Engineer: How does a nanobody grip a site that mixes greasy side chains with charges of both signs? The target is a GNAT family acetyltransferase from Actinomycetes.

Target: MNGPYEDERTRAGAESDAGTDPGTERGARSRLEVCPPLGDAALNTLFAAAWPGHEPTDFGARLRHSLLWVAAFRGEELTGFVNVVGDGGVHAFVLDTTVHPSARRRGLGVRLVRRAADEARRAGARWLHVDYEPHLTGFYERCGFAPTAAGLRRLG

Starting nanobody: EVQLVESGGGLVQAGGSLRLSCAASGFTVSNYPMYWYRQAPGKEREWVAAILPRGVTGYADSVKGRFTISRDNSKNTVYLQMNSLKPEDTAVYYCNVELRLLGRPYGNYWGQGTQVTVSS

In silico complex, binder last:
């Protein structure tokens, strides 16, 4: 059951499957915001928690180039993030789908990516692209992506 | 020199409208995410709205559907149209940008703020 999908995946019915603690964990749901201000400290904290080997990154420089981003918060804590880039044409690209380990398995990743897709469409995109490790196929299919051939070339 | 100057605040009755302006100099507003924040007495400053270089906008839940952020690139100015104002909207409103300009300090720049007071 807990195969390669757990990092990005939210299971339908996770509450019935989780053997859950009653209380604050079940009542605390992240809210989504479109393009809220995000500081480097908050983003680096989130990425360090979610990605082994994360190196401190200048996210402010990167977000200047974004078409949009969506963030998830529990109170003031950043619990999720997704970035979308594009050139103003009909194609846009999802980057950096990230969910804090404490907020996984509650559908947050799918909510983030679906909201990003809606906002990209409103911004004029007609095609949304993502590249991902094969174990994430189910997650991105639930987000509405169909598999297609792609290429990846290392430049350095 | 980087400068943000807010204007357009005032006293208005609940249900009314105001338009705030943020005139910017020393950088091009369409090249950076631009934000409105507000700070009510005794409260922490909170984010209100954003406009990104390509025109995507975002809003805090408390103002969605009532406030609209926009900009006029020819005037290097960002606006906040505030409709259906409530007493809870009473605050000093600030314009904000985070800059990385050659020869300028990296960091957040703020205007002086403009007071909005909504009477019930």
């Amino acid at each position: 059951m807990n195969g390669p999908y757990e990092d990005e995946r939210t299971r339908a019915g996770a509450e019935s499957d989780a053997g859950t603690d009653p209380g604050t964990e079940r009542g605390a749901r992240s809210r989504l915001e479109v393009c809220p201000p995000l500081g480097d400290a908050a983003l680096n904290t989130l990425f360090a928690a979610a990605w082994p080997g994360h190196e401190p990154t200048d996210f402010g420089a990167r977000l200047r180039h974004s078409l949009l981003w969506v963030a998830a918060f529990r109170g003031e804590e950043l619990t999720g993030f997704v970035n979308v880039v594009g050139d103003g044409g009909v194609h846009a690209f999802v980057l950096d789908t990230t969910v804090h380990p404490s907020a996984r398995r509650r559908g947050l990743g799918v909510r983030l990516v679906r909201r990003a897709a809606d906002e990209a469409r409103r911004a004029g995109a007609r095609w949304l692209h993502v590249d991902y490790e094969p174990h994430l196929t189910g997650f991105y299919e639930r987000c509405g992506f169909a598999p297609t051939a792609a290429g990846l070339r290392r430049l350095g | 020199e980087v400068q943000l100057v807010e204007s357009g605040g005032g006293l208005v009755q609940a249900g009314g409208s105001l338009r705030l302006s943020c005139a910017a100099s020393g950088f091009t507003v369409s090249n950076y995410p631009m934000y409105w924040y507000r700070q009510a007495p005794g409260k922490e400053r909170e984010w209100v709205a954003a406009i990104l270089p390509r025109g995507v906008t975002g809003y805090a839940d408390s103002v969605k559907g009532r406030f609209t952020i926009s900009r006029d690139n020819s005037k290097n100015t960002v606006y906040l149209q505030m409709n259906s104002l409530k007493p809870e909207d009473t605050a000093v409103y600030y314009c904000n940008v985070e800059l990385r300009l050659l020869g300028r300090p990296y960091g957040n720049y703020w205007g002086q703020g403009t007071q909005v007071t909504v009477s019930s």

Analyst: It has to cover nonpolar surface without burying unpaired charges. All structures and binding effects here are computed guesses, not measurements.

Engineer: With Leu52→Thr in the binder's CDR2, is predicted binding tightened or loosened?

Analyst: Tightened, by the look of it, so this becomes the working design. Both side chains lie against target Cys35 and Trp69, so those contacts don't explain the gain. The smaller, more polar threonine may simply fit better.

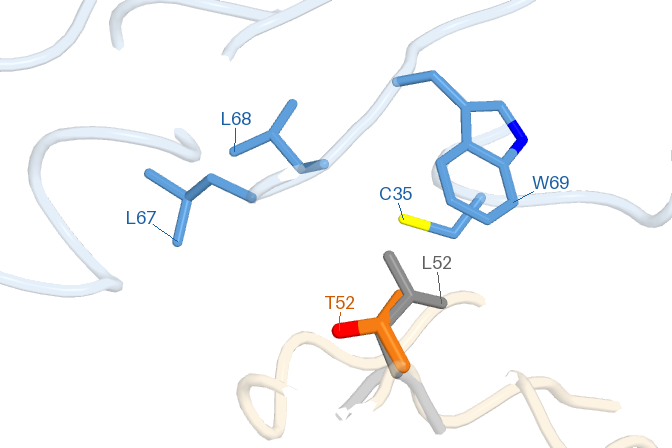
Leu52→Thr near target Cys35 and Trp69, with the old side chain gray, the new orange and target residues blue. Dashes in these pictures mark polar contacts in a single prediction; a bond that most other predictions lack is treated as absent in the text.

Engineer: Rank Thr52→Asp plus CDR3's Arg100→Asn against the working design.

Analyst: The working design is predicted to bind far more strongly. Its Thr52 touches target Cys35 and Trp69, while its Arg100 pairs with target Asp58. The variant has no reliable placement. Burying an acid or losing the salt bridge could each be responsible.

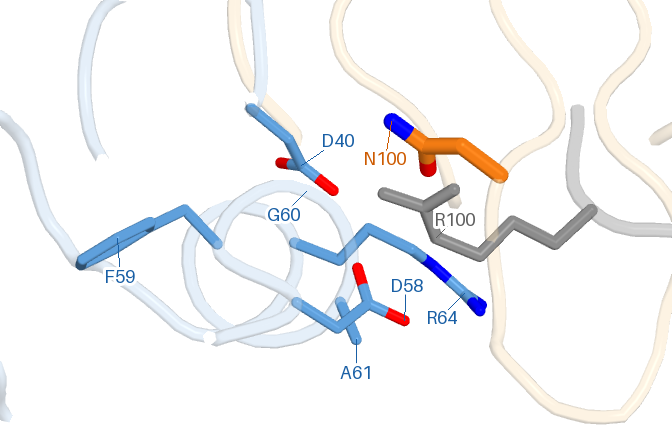
Arg100→Asn near target Asp58 and Gly60, overlaid on the earlier pose.

Engineer: Does Ala50→Ile in CDR2 leave the target more firmly bound in the prediction?

Analyst: No, much less firmly. Ala50 rests against target Cys35, and with isoleucine no convincing complex emerges. There is probably too little room for a branched side chain.

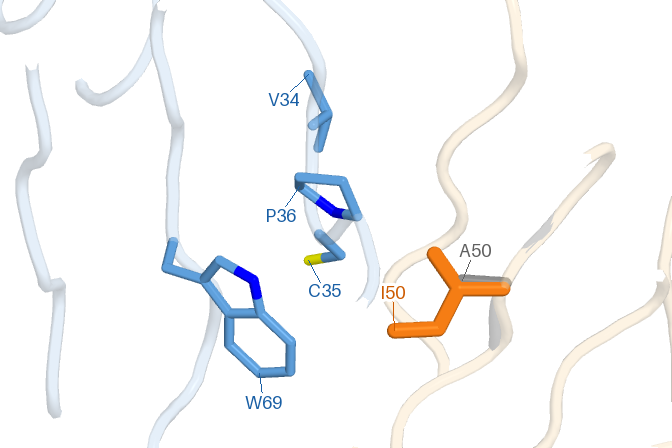
Ala50→Ile near target Cys35 and Trp69, overlaid on the earlier pose.

Engineer: Is CDR1's Asn31→Glu with CDR2's Arg54→Leu a predicted gain in affinity?

Analyst: Yes, computed affinity improves, and both are kept. Asn31 only grazes target Arg64, whereas Glu31 hydrogen-bonds to it through its own backbone. Leu54 gives up arginine's hydrogen bond to the target's Gly86 backbone but stays against target Leu67, a natural hydrophobic partner. Either mutation could supply the gain.

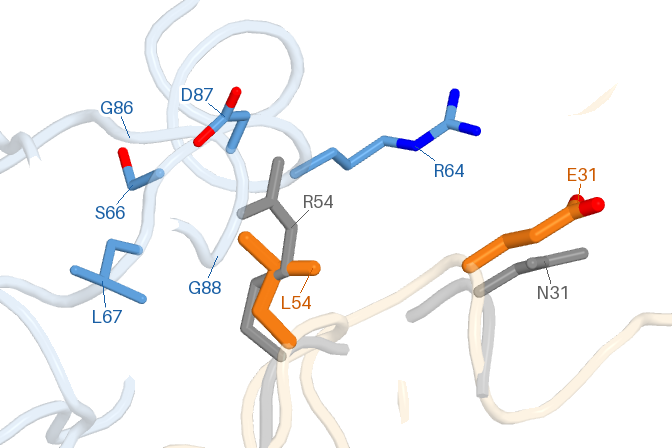
Asn31→Glu and Arg54→Leu with target Arg64, Leu67 and Gly86.

Engineer: Tell me whether Tyr35→Phe in CDR1 gains or loses modelled affinity.

Analyst: It is expected to lose affinity, so tyrosine stays. Phenylalanine still meets target Pro37 and adds Pro36, but binder Pro33 loses touch with target Arg64. The hydroxyl may help seat the loop.

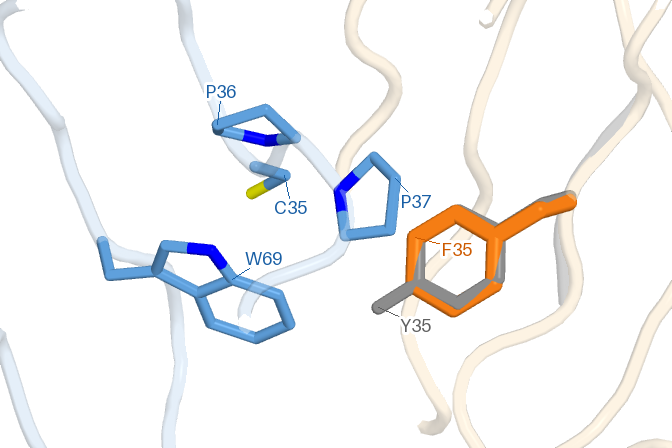
Tyr35→Phe beside target Pro36 and Pro37.

Engineer: What do Tyr32→Met and Pro33→Thr, both in CDR1, do to predicted affinity?

Analyst: They lower it sharply. Tyr32 and Pro33 lean on target Arg64, with the proline also against target Trp69, and the variant cannot be placed confidently. Losing either ring might unsettle that packing.

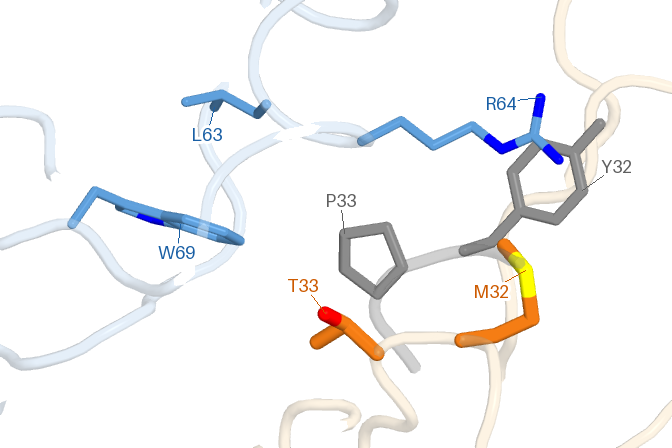
Tyr32→Met and Pro33→Thr near target Arg64 and Trp69.

Engineer: With Glu31→Trp and Arg100→Lys, is modelled binding tightened or loosened?

Analyst: Greatly loosened, it seems. The working design links Glu31's backbone to target Arg64 and Arg100 to target Asp58, while the variant's position is uncertain. Tryptophan's bulk and lysine's shorter reach are both possible causes.

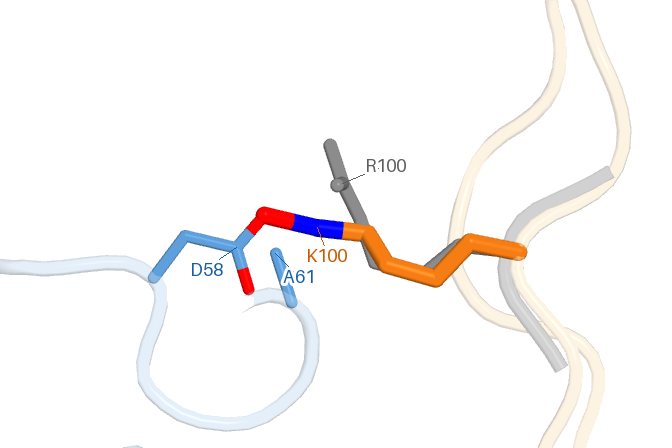
Arg100→Lys near target Asp58 and Ala61.

Engineer: How does Arg100→Lys with Tyr106→Arg, both in CDR3, rank against the working design?

Analyst: The variant is predicted to be stronger, and both mutations carry forward. Lys100 makes no lasting contact, but Arg106, replacing an unengaged tyrosine, takes over the salt bridge to target Asp58 and lies against Gly60. Position 106 may offer a better approach to that acid.

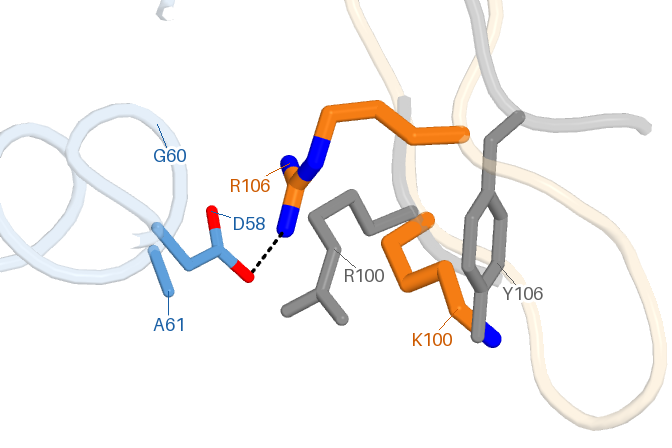
Arg100→Lys and Tyr106→Arg with target Asp58 and Gly60.

Engineer: Are Tyr32→Ile and Tyr35→Arg expected to hold the target more firmly?

Analyst: No, far less firmly. Tyr32 covers target Arg64 and Tyr35 covers target Pro37, and no dependable arrangement appears without them. Arginine seems a poor match for a nonpolar proline, though isoleucine may share the blame.

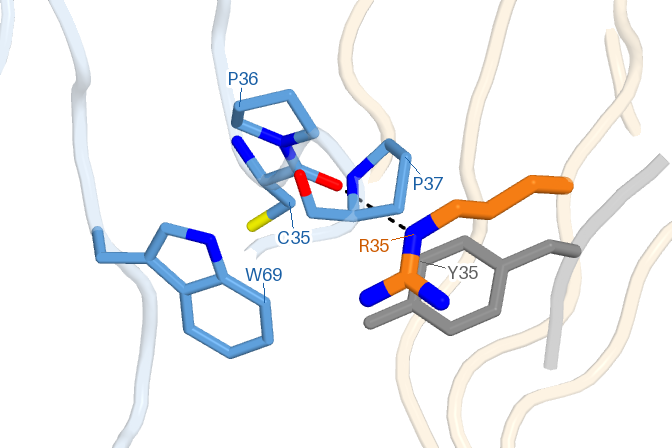
Tyr35→Arg beside target Pro36 and Pro37.

Engineer: Is Pro33→Trp with Tyr35→Leu a computed gain in affinity?

Analyst: No, predicted affinity falls steeply. The original residues meet target Trp69 and Pro37 respectively, while their replacements yield no trustworthy complex. Tryptophan may crowd the site, and leucine lacks tyrosine's flat face.

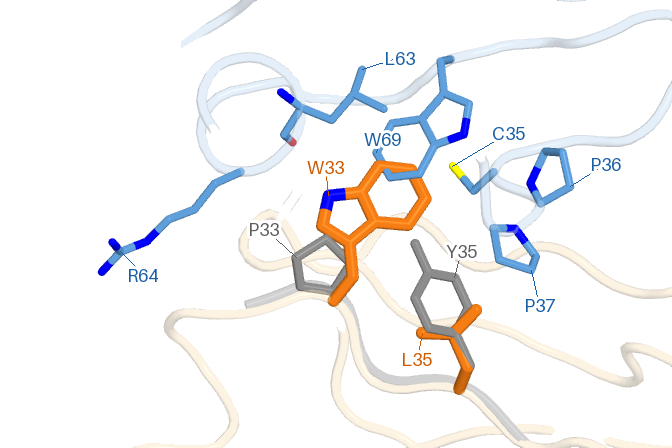
Pro33→Trp and Tyr35→Leu near target Trp69 and Pro37, overlaid on the earlier pose.

Engineer: Does a design with Gly58→Arg and Tyr59→Asn in CDR2 gain or lose predicted affinity?

Analyst: It loses a great deal. Both original residues merely brush target Val34. Arg58 reaches target Val34 and Cys35 and forms a salt bridge with Glu119, while Asn59 is disengaged. However, Arg58 also nears target Arg122, and binder Thr52 leaves target Cys35. Repulsion and disturbed packing may outweigh the new bonds.

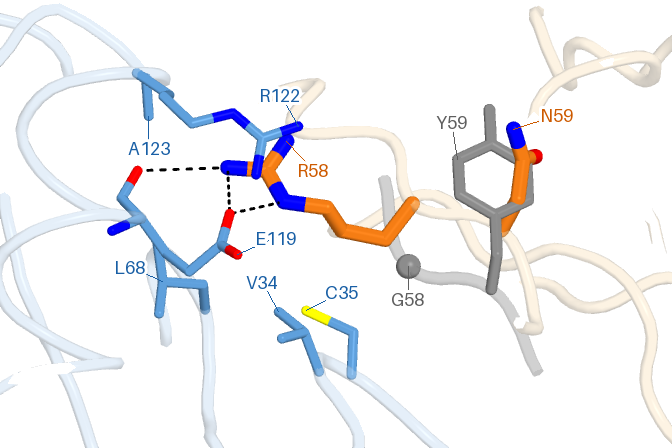
Gly58→Arg and Tyr59→Asn with target Val34, Glu119 and Arg122.

Engineer: What does CDR2's Thr57→Asp with Arg106→Tyr do to computed affinity?

Analyst: Lowers it, so neither is kept. Thr57 skims target Val34, whereas Asp57 pairs with target Arg122. Tyr106 touches target Gly60 and hydrogen-bonds to Ala61's backbone, but forfeits the Asp58 salt bridge, which may be worth more than the additions.

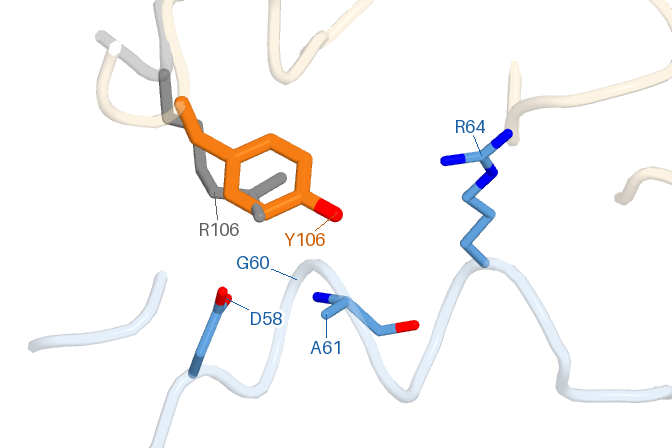
Arg106→Tyr near target Asp58, Gly60 and Ala61.

Engineer: With Pro33→Ala alone, is predicted binding tightened or loosened?

Analyst: Loosened greatly, by the look of it. Alanine hardly reaches target Trp69. Binder Thr52 also loses a hydrogen bond to the target's Leu67 backbone, and binder Leu54 parts from target Asp87. Proline's rigid ring probably both fills space and positions its neighbors.

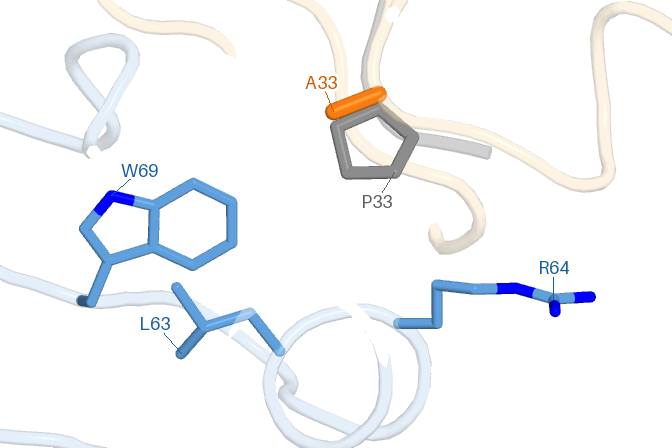
Pro33→Ala near target Arg64 and Trp69.

Engineer: Rank Tyr32→Glu plus CDR3's Arg104→Glu against the working design.

Analyst: The variant is modelled as stronger and becomes the working design. Glu32 lies along target Arg64, as tyrosine does, and adds a salt bridge. Neither residue at binder position 104 holds a steady contact. The new charge pair is the likelier explanation, though the two mutations aren't separated.

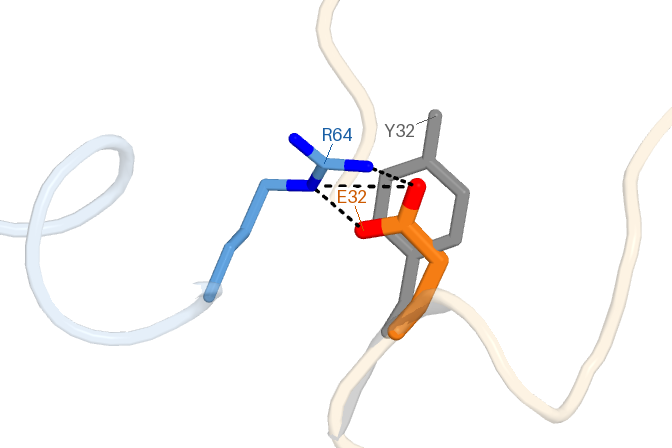
Tyr32→Glu beside target Arg64.

Engineer: Do Ala50→Val and Arg106→Gly leave the target more firmly bound in the prediction?

Analyst: No, far less firmly. Valine still touches target Cys35, but glycine abandons target Asp58 and Gly60, and binder Glu31, Glu32 and Pro33 all lose contacts with target Arg64. Crowding at 50 and the missing salt bridge could both contribute.

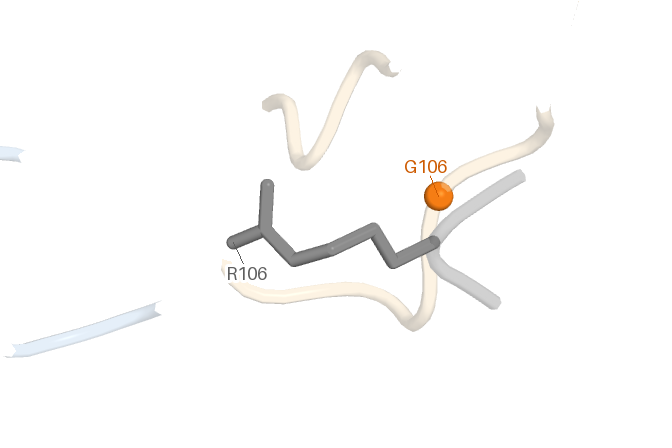
Arg106→Gly, with the old binder overlaid on the new pose and no target residue near enough to draw.

Engineer: Which design is best overall?

Analyst: The one carrying Asn31→Glu, Tyr32→Glu, Leu52→Thr, Arg54→Leu, Arg100→Lys, Arg104→Glu and Tyr106→Arg. It is predicted to bind far better than the start, with a confidently modelled interface.

Final nanobody: EVQLVESGGGLVQAGGSLRLSCAASGFTVSEEPMYWYRQAPGKEREWVAAITPLGVTGYADSVKGRFTISRDNSKNTVYLQMNSLKPEDTAVYYCNVELKLLGEPRGNYWGQGTQVTVSS

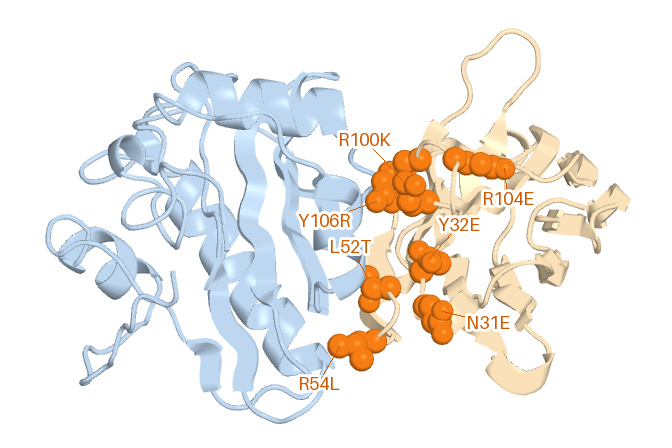
The final complex, with the target pale blue, the binder pale orange and side chains that differ from the start as orange spheres.

Engineer: So what does this target want from a binder?

Analyst: The predictions favor a snug center flanked by complementary charges. In the center, they favor rigid Pro33 against target Trp69, small Ala50 and Thr52 against target Cys35, and aliphatic Leu54 and Val56 against target Leu67. The binder's aromatic Tyr35, Tyr37 and Trp47 cover target Pro37, with tyrosine preferred over phenylalanine at 35. At the edges, they favor glutamates at 31 and 32 beside target Arg64, and an arginine reaching target Asp58, apparently best from 106.

They disfavor enlarging Ala50, replacing Pro33 or Tyr35, and leaving target Asp58 unpaired. New salt bridges elsewhere don't appear to compensate for disturbing these contacts.